# Side-chain preferences of a minibinder against a phosphoribosyltransferase domain

The starting design is a helical minibinder of 92 residues that rests its third and fifth helices against a surface made largely of strands and loops. Its target is a phosphoribosyltransferase domain-containing protein from the Microgenomates group, of which the sequence here may be a single domain. All structures and outcomes below are computed predictions, and none has been measured.

Starting design: NPADERMQALLEALVKSGYDDPELVLPLVALANDDSLDKHVRVKAQHAAQKIIKAGLKKTESVLSRFKDPADREYFKQLLREYREQNPEDVQ

Target: MLDQKFYKLSWVKLERDCLELYSQVKDKNIDLIVSISRGGIVVARIFSDLLDNLHISQITITGYEDLKKQKKTVITEEPPTDFKNKTLLIVDEVSDTGAALDVAKKYFQKKSPKKIYTLTPYIKPHTKTIPDFWKQNIDAWIIFPYELRETARAFIKMFGGRKHAKKKLIEVGLERFEIDAII

The predicted pose of the binder on its target:
């Protein structure tokens, strides 16, 4: 915790990284984009535009730790779409442990797709699941630009209250107006 | 594959040991940039190179001219850019 590195990711960087990844994906004949929600929604929307693919299917995958400190990864919402013989692009924002990607891949493999590709712009060094397409390996807690409330909640818990959390949010690069909106 | 798993374990041990000789980026980048190798081996090699950069940015930058393969040199330049973006205080 005291040695935890944080990296505030900008909207501009996210956009540029996705454009670079698009150059690798554009000729893969993607039929359907699947967002691992919530984390993948912004990336999925960006690729929906770049690939000119209007349909985004969602799968909601939630992680929690049970009483025995076992991490559980479960599907809490499934898409109604027919995936048979489709080339899928499954997207999330980061492959941290790799568990969400693994759950999603296993679920869609059962739907008789033509091909499954996976994409996350970022990975963590120790991920167990490296996606087919990724841009950067980041050994830090990534603060995504659309995660202001979530970040504030985590910092309040980590740093012992609102006052210490505010100080740390400033240190990691959040602007005053962002902090004031959520604390 | 047992051989790939052993290589991953060796690279993980290198990172854990804290061994930071800047010249190690030469073979590590060669491994990380070799698309014939297992993806996890490549990512572990990249991570090891990142740790060496973190341990001594200026010392590691001085190795740049030692890369003989232009593709490996560009790969290493990208790792340096990524590090500087994440650690502006170290760049001065």
């Amino acid at each position: 915790m005291l040695d935890q590195k944080f990296y505030k990711l900008s909207w501009v960087k996210l956009e540029r990284d996705c454009l670079e990844l698009y150059s690798q994906v554009k000729d893969k004949n993607i039929d359907l984009i699947v967002s691992i929600s919530r984390g993948g929604i912004v990336v999925a929307r960006i690729f929906s535009d770049l690939l000119d693919n209007l349909h985004i299917s969602q799968i909601t995958i939630t992680g929690y730790e049970d009483l025995k400190k076992q991490k559980k990864t479960v599907i809490t919402e499934e898409p109604p779409t027919d995936f048979k013989n489709k080339t899928l692009l499954i997207v999330d924002e980061v492959s941290d442990t790799g568990a969400a990607l693994d759950v999603a891949k296993k679920y869609f493999q059962k739907k008789s797709p033509k091909k499954i590709y996976t994409l996350t712009p970022y990975i963590k060094p120790h991920t167990k699941t490296i996606p087919d397409f990724w841009k950067q390996n980041i050994d830090a807690w990534i603060i995504f630009p659309y995660e202001l409330r979530e970040t504030a909640r985590a910092f309040i818990k980590m740093f012992g209250g609102r006052k210490h959390a505010k100080k740390k949010l400033i240190e990691v690069g959040l602007e005053r107006f962002e902090i004031d909106a959520i604390i | 594959n047992p051989a790939d798993e052993r290589m991953q374990a060796l690279l993980e041990a290198l990172v854990k040991s804290g061994y930071d000789d800047p010249e190690l980026v030469l073979p590590l980048v060669a491994l990380a940039n070799d698309d014939s190798l297992d993806k996890h081996v490549r990512v572990k090699a990249q991570h090891a190179a990142q740790k060496i950069i973190k341990a001594g940015l200026k010392k590691t930058e001085s190795v740049l001219s030692r890369f003989k393969d232009p593709a490996d040199r560009e790969y290493f330049k990208q790792l340096l850019r990524e590090y500087r973006e994440q650690n502006p205080e170290d760049v001065q």

Helix 3 supplies most of the interface. Its Val43 sits on a hydrophobic patch formed by target Ile123, Ile130 and Trp134. Nearby, binder Lys39 and His40 lean on target Ile130, and the lysine pairs with target Asp132. Farther along, binder Gln46 and Gln50 hydrogen-bond to target Asn137, while binder His47 and Lys51 engage target Asp139. On helix 5, Glu82 lies against target Gln136, Glu85 pairs with target Lys13, and Gln86 rests on target Tyr7.

Each mutant is made from, and compared with, the best design so far, called the parent. All mutations are in the binder.

## 1. K39I and V43M

In the K39I/V43M mutant, predicted recognition of the target is far poorer than in the parent. No reliable bound arrangement emerges, so only the old contacts can guide interpretation. Isoleucine cannot preserve the salt bridge from Lys39 to target Asp132, and methionine may be too long for the patch that compact Val43 occupies. Either change could be responsible, and neither is kept.

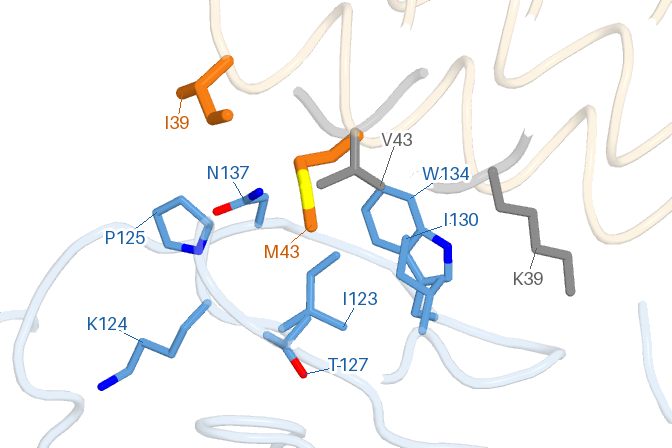
V43M and K39I near target Ile123, Ile130 and Trp134, with old side chains in gray, new ones in orange and target residues in blue. Throughout, dashed lines are the polar contacts of just the one model drawn; the text goes by what most predictions agree on, which may be fewer bonds.

## 2. E82N and Q86M

Given E82N and Q86M, binding is expected to be essentially unaltered. Asn82 stays against target Gln136 and adds hydrogen bonds to it and to target Lys13. Met86 keeps the contact with target Tyr7 and extends to target Ile138. On helix 3, however, His47 loses its hydrogen bond to target Asp139. The gains and losses may offset one another, and the starting design remains the parent.

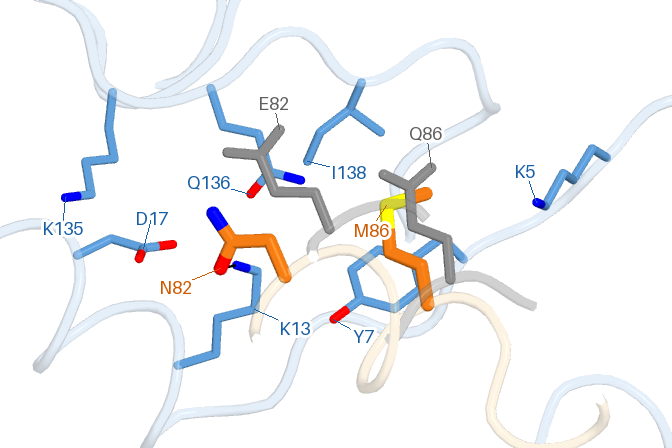
Q86M and E82N with target Tyr7, Lys13, Gln136 and Ile138.

## 3. H47R and Q86L

Compared with the parent, the H47R/Q86L mutant is predicted to bind much worse. His47 normally lies on target Pro125 and hydrogen-bonds to target Asp139. Arginine suits that acid in charge, but may be a poor substitute for a compact ring. Leucine, meanwhile, puts a branched side chain where Gln86 meets target Tyr7. The mutant cannot be placed on the target with confidence, so the cause stays uncertain, and both mutations are dropped.

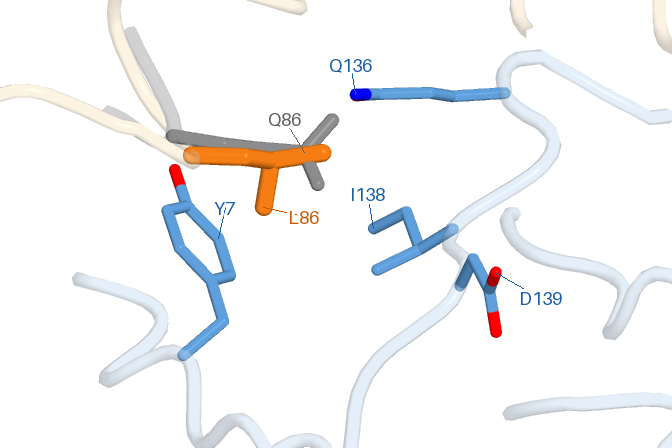
Q86L with target Tyr7, Gln136 and Ile138.

## 4. E82D and Q86M

Examined in silico, E82D with Q86M looks like an improvement in binding. The shorter Asp82 retains the negative charge and the contact with target Gln136. Met86 again spans target Tyr7 and Ile138, a nonpolar surface that plausibly suits a flexible thioether better than an amide.

This mutant differs from mutant 2 only at position 82, so aspartate appears preferable to asparagine there, perhaps because target Lys13 and Lys135 are nearby. Methionine evidently does not guarantee a gain. Both mutations pass into the new parent.

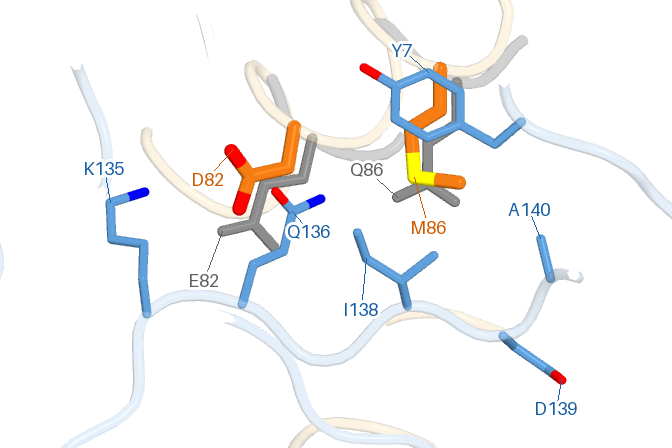
Q86M and E82D with target Tyr7, Lys135, Gln136 and Ile138.

## 5. K39Q and E85K

For the binder carrying K39Q and E85K, modelled association is strongly disfavored relative to the parent. The parent has salt bridges from Lys39 to target Asp132 and from Glu85 to target Lys13 and Arg16. The mutations remove the first charge and reverse the second, and no dependable complex is obtained. Lost charge complementarity is a likely explanation, although the effects cannot be separated. The parent is retained.

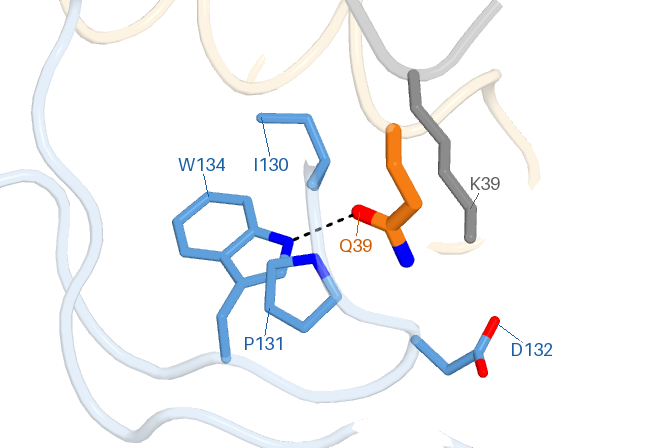
K39Q with target Ile130, Asp132 and Trp134.

## 6. L37A and R42Q

In the L37A/R42Q mutant, computed recognition of the target improves on the parent. Position 37 lies in a binder loop and makes no persistent target contact as leucine or alanine. On helix 3, Arg42 likewise has no regular partner, and Gln42 only grazes target Trp134. The contacts therefore do not explain the gain. Both mutations are carried forward.

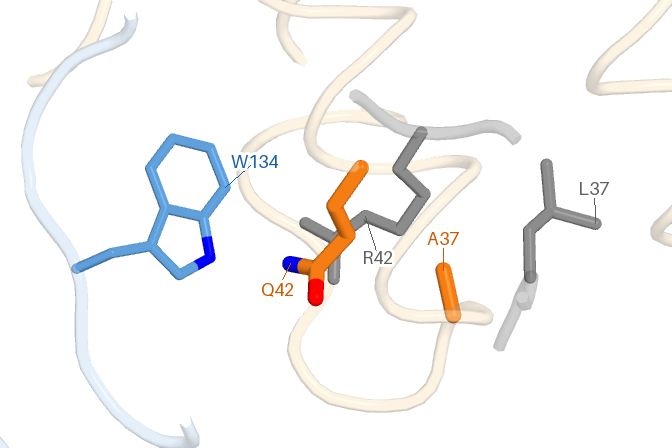
R42Q and L37A with target Trp134.

## 7. Q42R and K54E

Given Q42R and K54E, binding is expected to be greatly diminished. Gln42 merely brushes target Trp134 and Lys54 has no lasting contact in the parent, yet the mutant finds no convincing position on the target. Earlier designs dock with Arg42, which casts suspicion on the charge reversal at position 54 or on the combination. Neither helix 3 mutation is adopted.

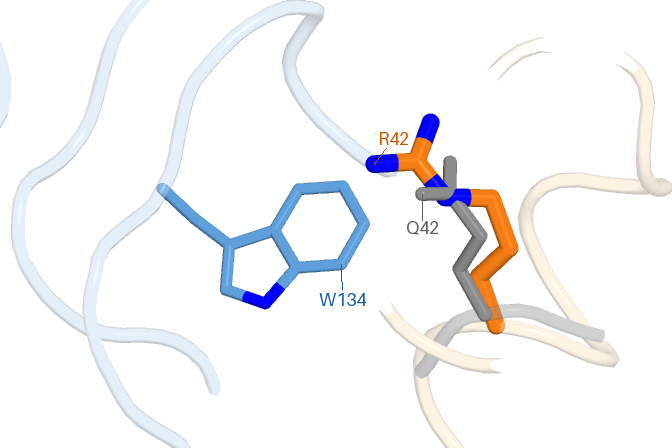
Q42R with target Trp134.

## 8. Q46N and E85D

Set against the parent, the Q46N/E85D mutant is predicted to bind far worse. The parent's Gln46 lies against target Trp134 and hydrogen-bonds to target Asn137 and the backbone of target Lys135, while Glu85 pairs with target Arg16. Each mutation keeps the functional group but shortens the side chain by one carbon. This may misalign polar groups on both helices at once, though the bound structure is too uncertain to show it. The parent stands.

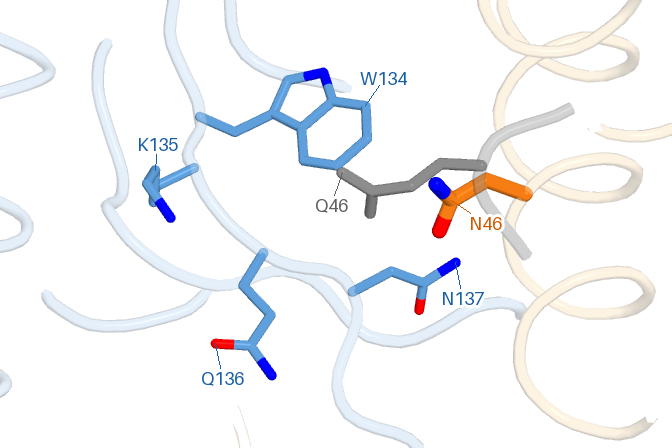
Q46N with target Trp134, Lys135 and Asn137.

## 9. Q78E and M86I

In silico, Q78E with M86I looks like a large setback for binding. On helix 5, Gln78 only skims target Glu20 and Lys135, whereas Glu78 brings a negative charge close to that glutamate. Ile86 keeps the contacts with target Tyr7 and Ile138, and its backbone gains a hydrogen bond to target Lys5. Repulsion, or the poorer fit of a β-branched residue in a helix, may outweigh this bond and the salt bridges gained elsewhere. Both mutations are discarded.

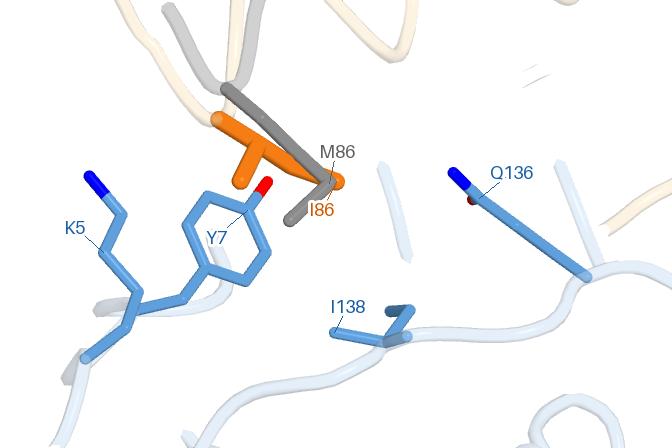
M86I with target Lys5, Tyr7 and Ile138.

## 10. V43L and R81N

For the binder carrying V43L and R81N, predicted association is roughly on par with the parent. Leu43 stays on target Ile123 and Ile130 but leaves target Trp134 and reaches target Pro125. On helix 5, Asn81 gives up the arginine's salt bridge to target Glu20, along with its unfavorable proximity to the positive target Lys16 and Lys135. Each mutation thus appears to be a trade, and the parent is unchanged.

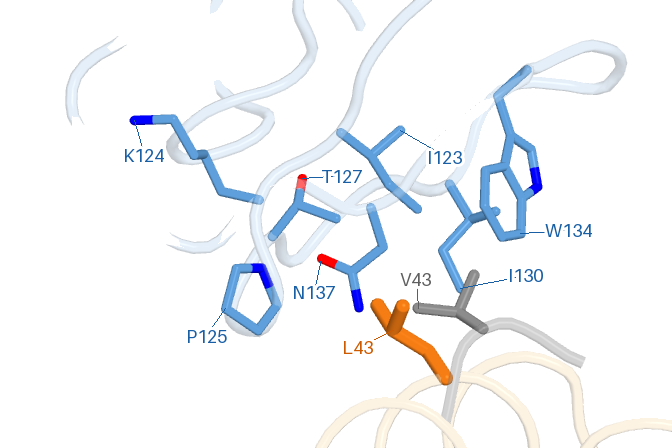
V43L with target Ile123, Pro125, Ile130 and Trp134.

## 11. H47F and E85D

In the H47F/E85D mutant, modelled recognition is about equal to that of the parent. Phe47 preserves a ring against target Pro125 and also touches target Asp139. Asp85 loses the salt bridge to target Arg16 but hydrogen-bonds to target Tyr7. Since E85D is tolerated here, the loss in mutant 8 more probably reflects Q46N or that particular pairing. Neither mutation is retained.

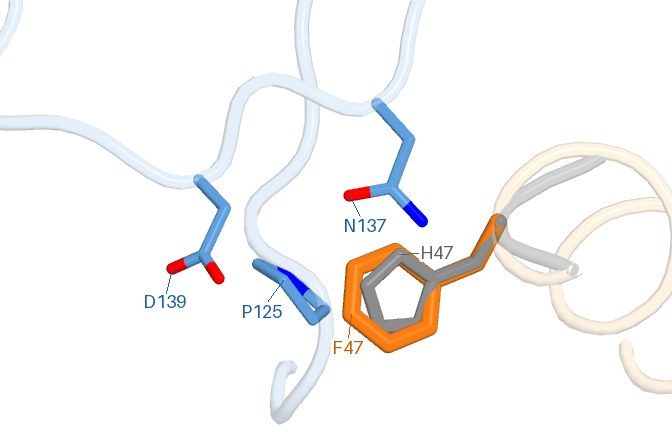
H47F with target Pro125, Asn137 and Asp139.

## 12. R81Q and D82T

Given R81Q and D82T, binding is expected to be diminished. In the current parent, Asp82 forms salt bridges with target Lys13 and Lys135. Thr82 instead hydrogen-bonds to target Lys13 and Gln136, Gln81 disengages, and Glu85 loses its pairing with target Arg16. Because removing Arg81 is tolerated in mutant 10, the change at position 82 is the likelier cause. The parent is kept.

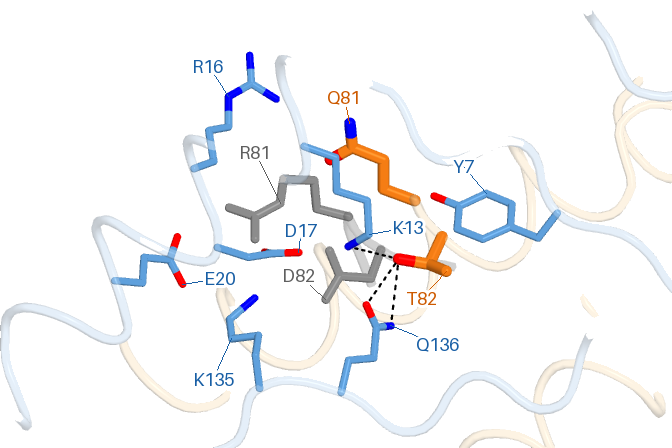
D82T and R81Q with target Lys13, Arg16, Glu20, Lys135 and Gln136.

## 13. K39P and Q78E

Relative to the parent, the K39P/Q78E mutant is predicted to bind worse. Pro39 touches target Ile130 as the lysine does, but lacks its charge and restricts the backbone. Glu78 gains a salt bridge to target Lys135 while again approaching target Glu20. Repulsion from that acid would fit both this result and mutant 9, although neither isolates Q78E. The mutations are not carried forward.

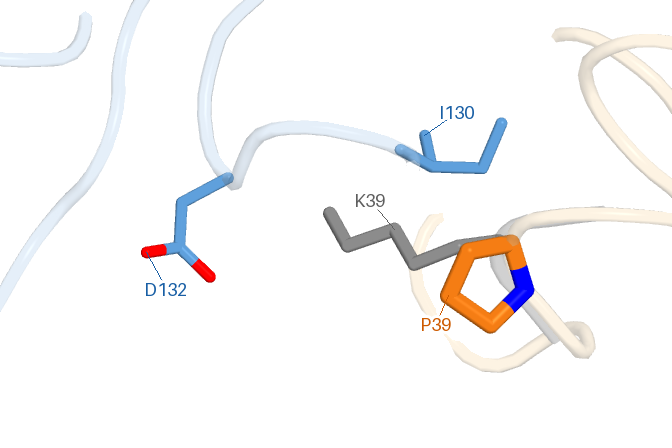
K39P with target Ile130 and Asp132.

## 14. Q46D and R66K

Checked computationally, Q46D with R66K looks like a gain in binding. Asp46 keeps a hydrogen bond to target Asn137 but gives up the glutamine's contacts with target Trp134 and the neighboring backbone. Elsewhere, Val43 reaches target Pro125, His47 hydrogen-bonds to target Asp139, and Arg81 leaves target Arg16 and Glu20.

Helix 3 may be seating more favorably, although shortening alone is an unlikely reason, given mutant 8. Position 66, on helix 4, has no sustained target contact before or after, but a contribution cannot be excluded. This mutant becomes the parent.

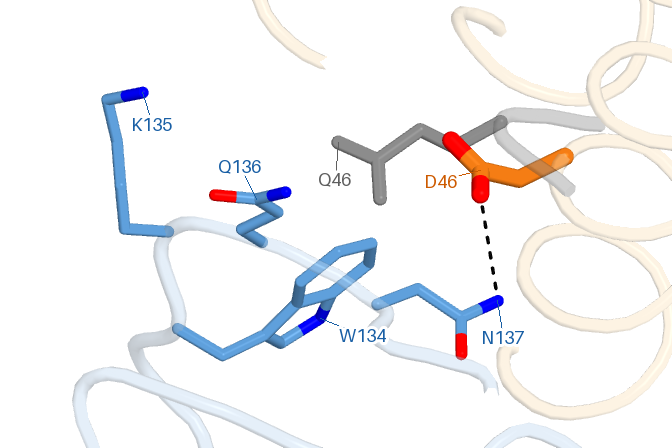
Q46D with target Trp134, Lys135 and Asn137.

## 15. H47Y and M86F

For the binder carrying H47Y and M86F, predicted association is heavily disfavored relative to the parent. Tyr47 reproduces the histidine's contacts with target Pro125 and Asp139. Phe86 still covers target Tyr7 and Ile138 and adds target Lys5 and Ala140. However, Val43 loses its contact with target Pro125 and its backbone hydrogen bond to target Asn137. The bulkier side chains may shift the binder, though the contacts scarcely account for so large a loss. Neither mutation is kept.

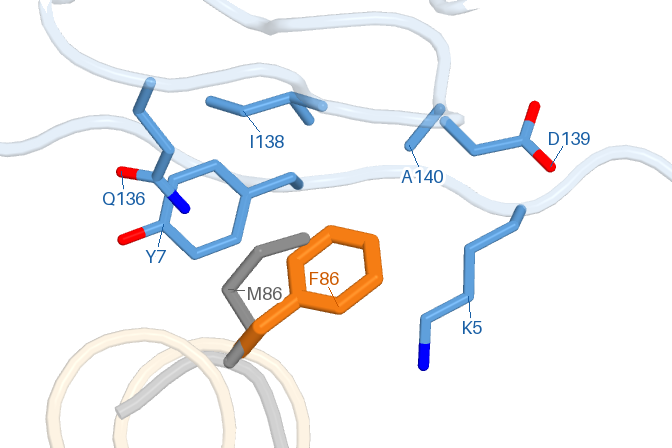
M86F with target Lys5, Tyr7, Ile138 and Ala140.

## The resulting design and what the predictions favor

The best design is mutant 14, which carries L37A, R42Q, Q46D, R66K, E82D and Q86M. It is predicted to bind far better than the starting design, and its interface is modelled with confidence.

Final design: NPADERMQALLEALVKSGYDDPELVLPLVALANDDSADKHVQVKADHAAQKIIKAGLKKTESVLSKFKDPADREYFKQLLRDYREMNPEDVQ

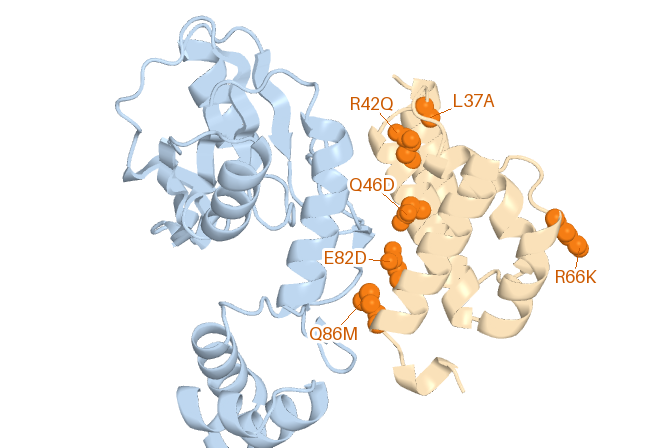
The final complex, with the target in pale blue, the binder in pale orange and the side chains that differ from the start as orange spheres.

Because the mutations come in pairs, preferences at single positions remain inferences. On helix 3, the predictions favor a modest aliphatic residue at position 43, over target Ile123, Pro125 and Ile130, and a ring at position 47, where histidine also bonds to target Asp139. Leucine and phenylalanine, respectively, appear tolerated. Polar Asp46 and Gln50 engage target Asn137, His40 lies along target Lys128 and Ile130, and Lys39 and Lys51 complement target Asp132 and Asp139.

On helix 5, the predictions favor flexible methionine at position 86, across target Tyr7 and Ile138, with aspartate at 82 beside target Gln136 and an acid at 85 toward target Lys13 and Arg16. Ala37, Gln42 and Lys66 accompany predicted gains without an evident interface role.

The changes to avoid are those found in disfavored mutants: replacing Lys39, reversing the charge at 54 or 85, placing an acid at 78 near target Glu20, or using asparagine at 46 or threonine at 82. The same caution applies to methionine at 43, arginine or tyrosine at 47, and branched or aromatic residues at 86. Overall, the predictions favor moderately sized nonpolar contacts bordered by complementary charges.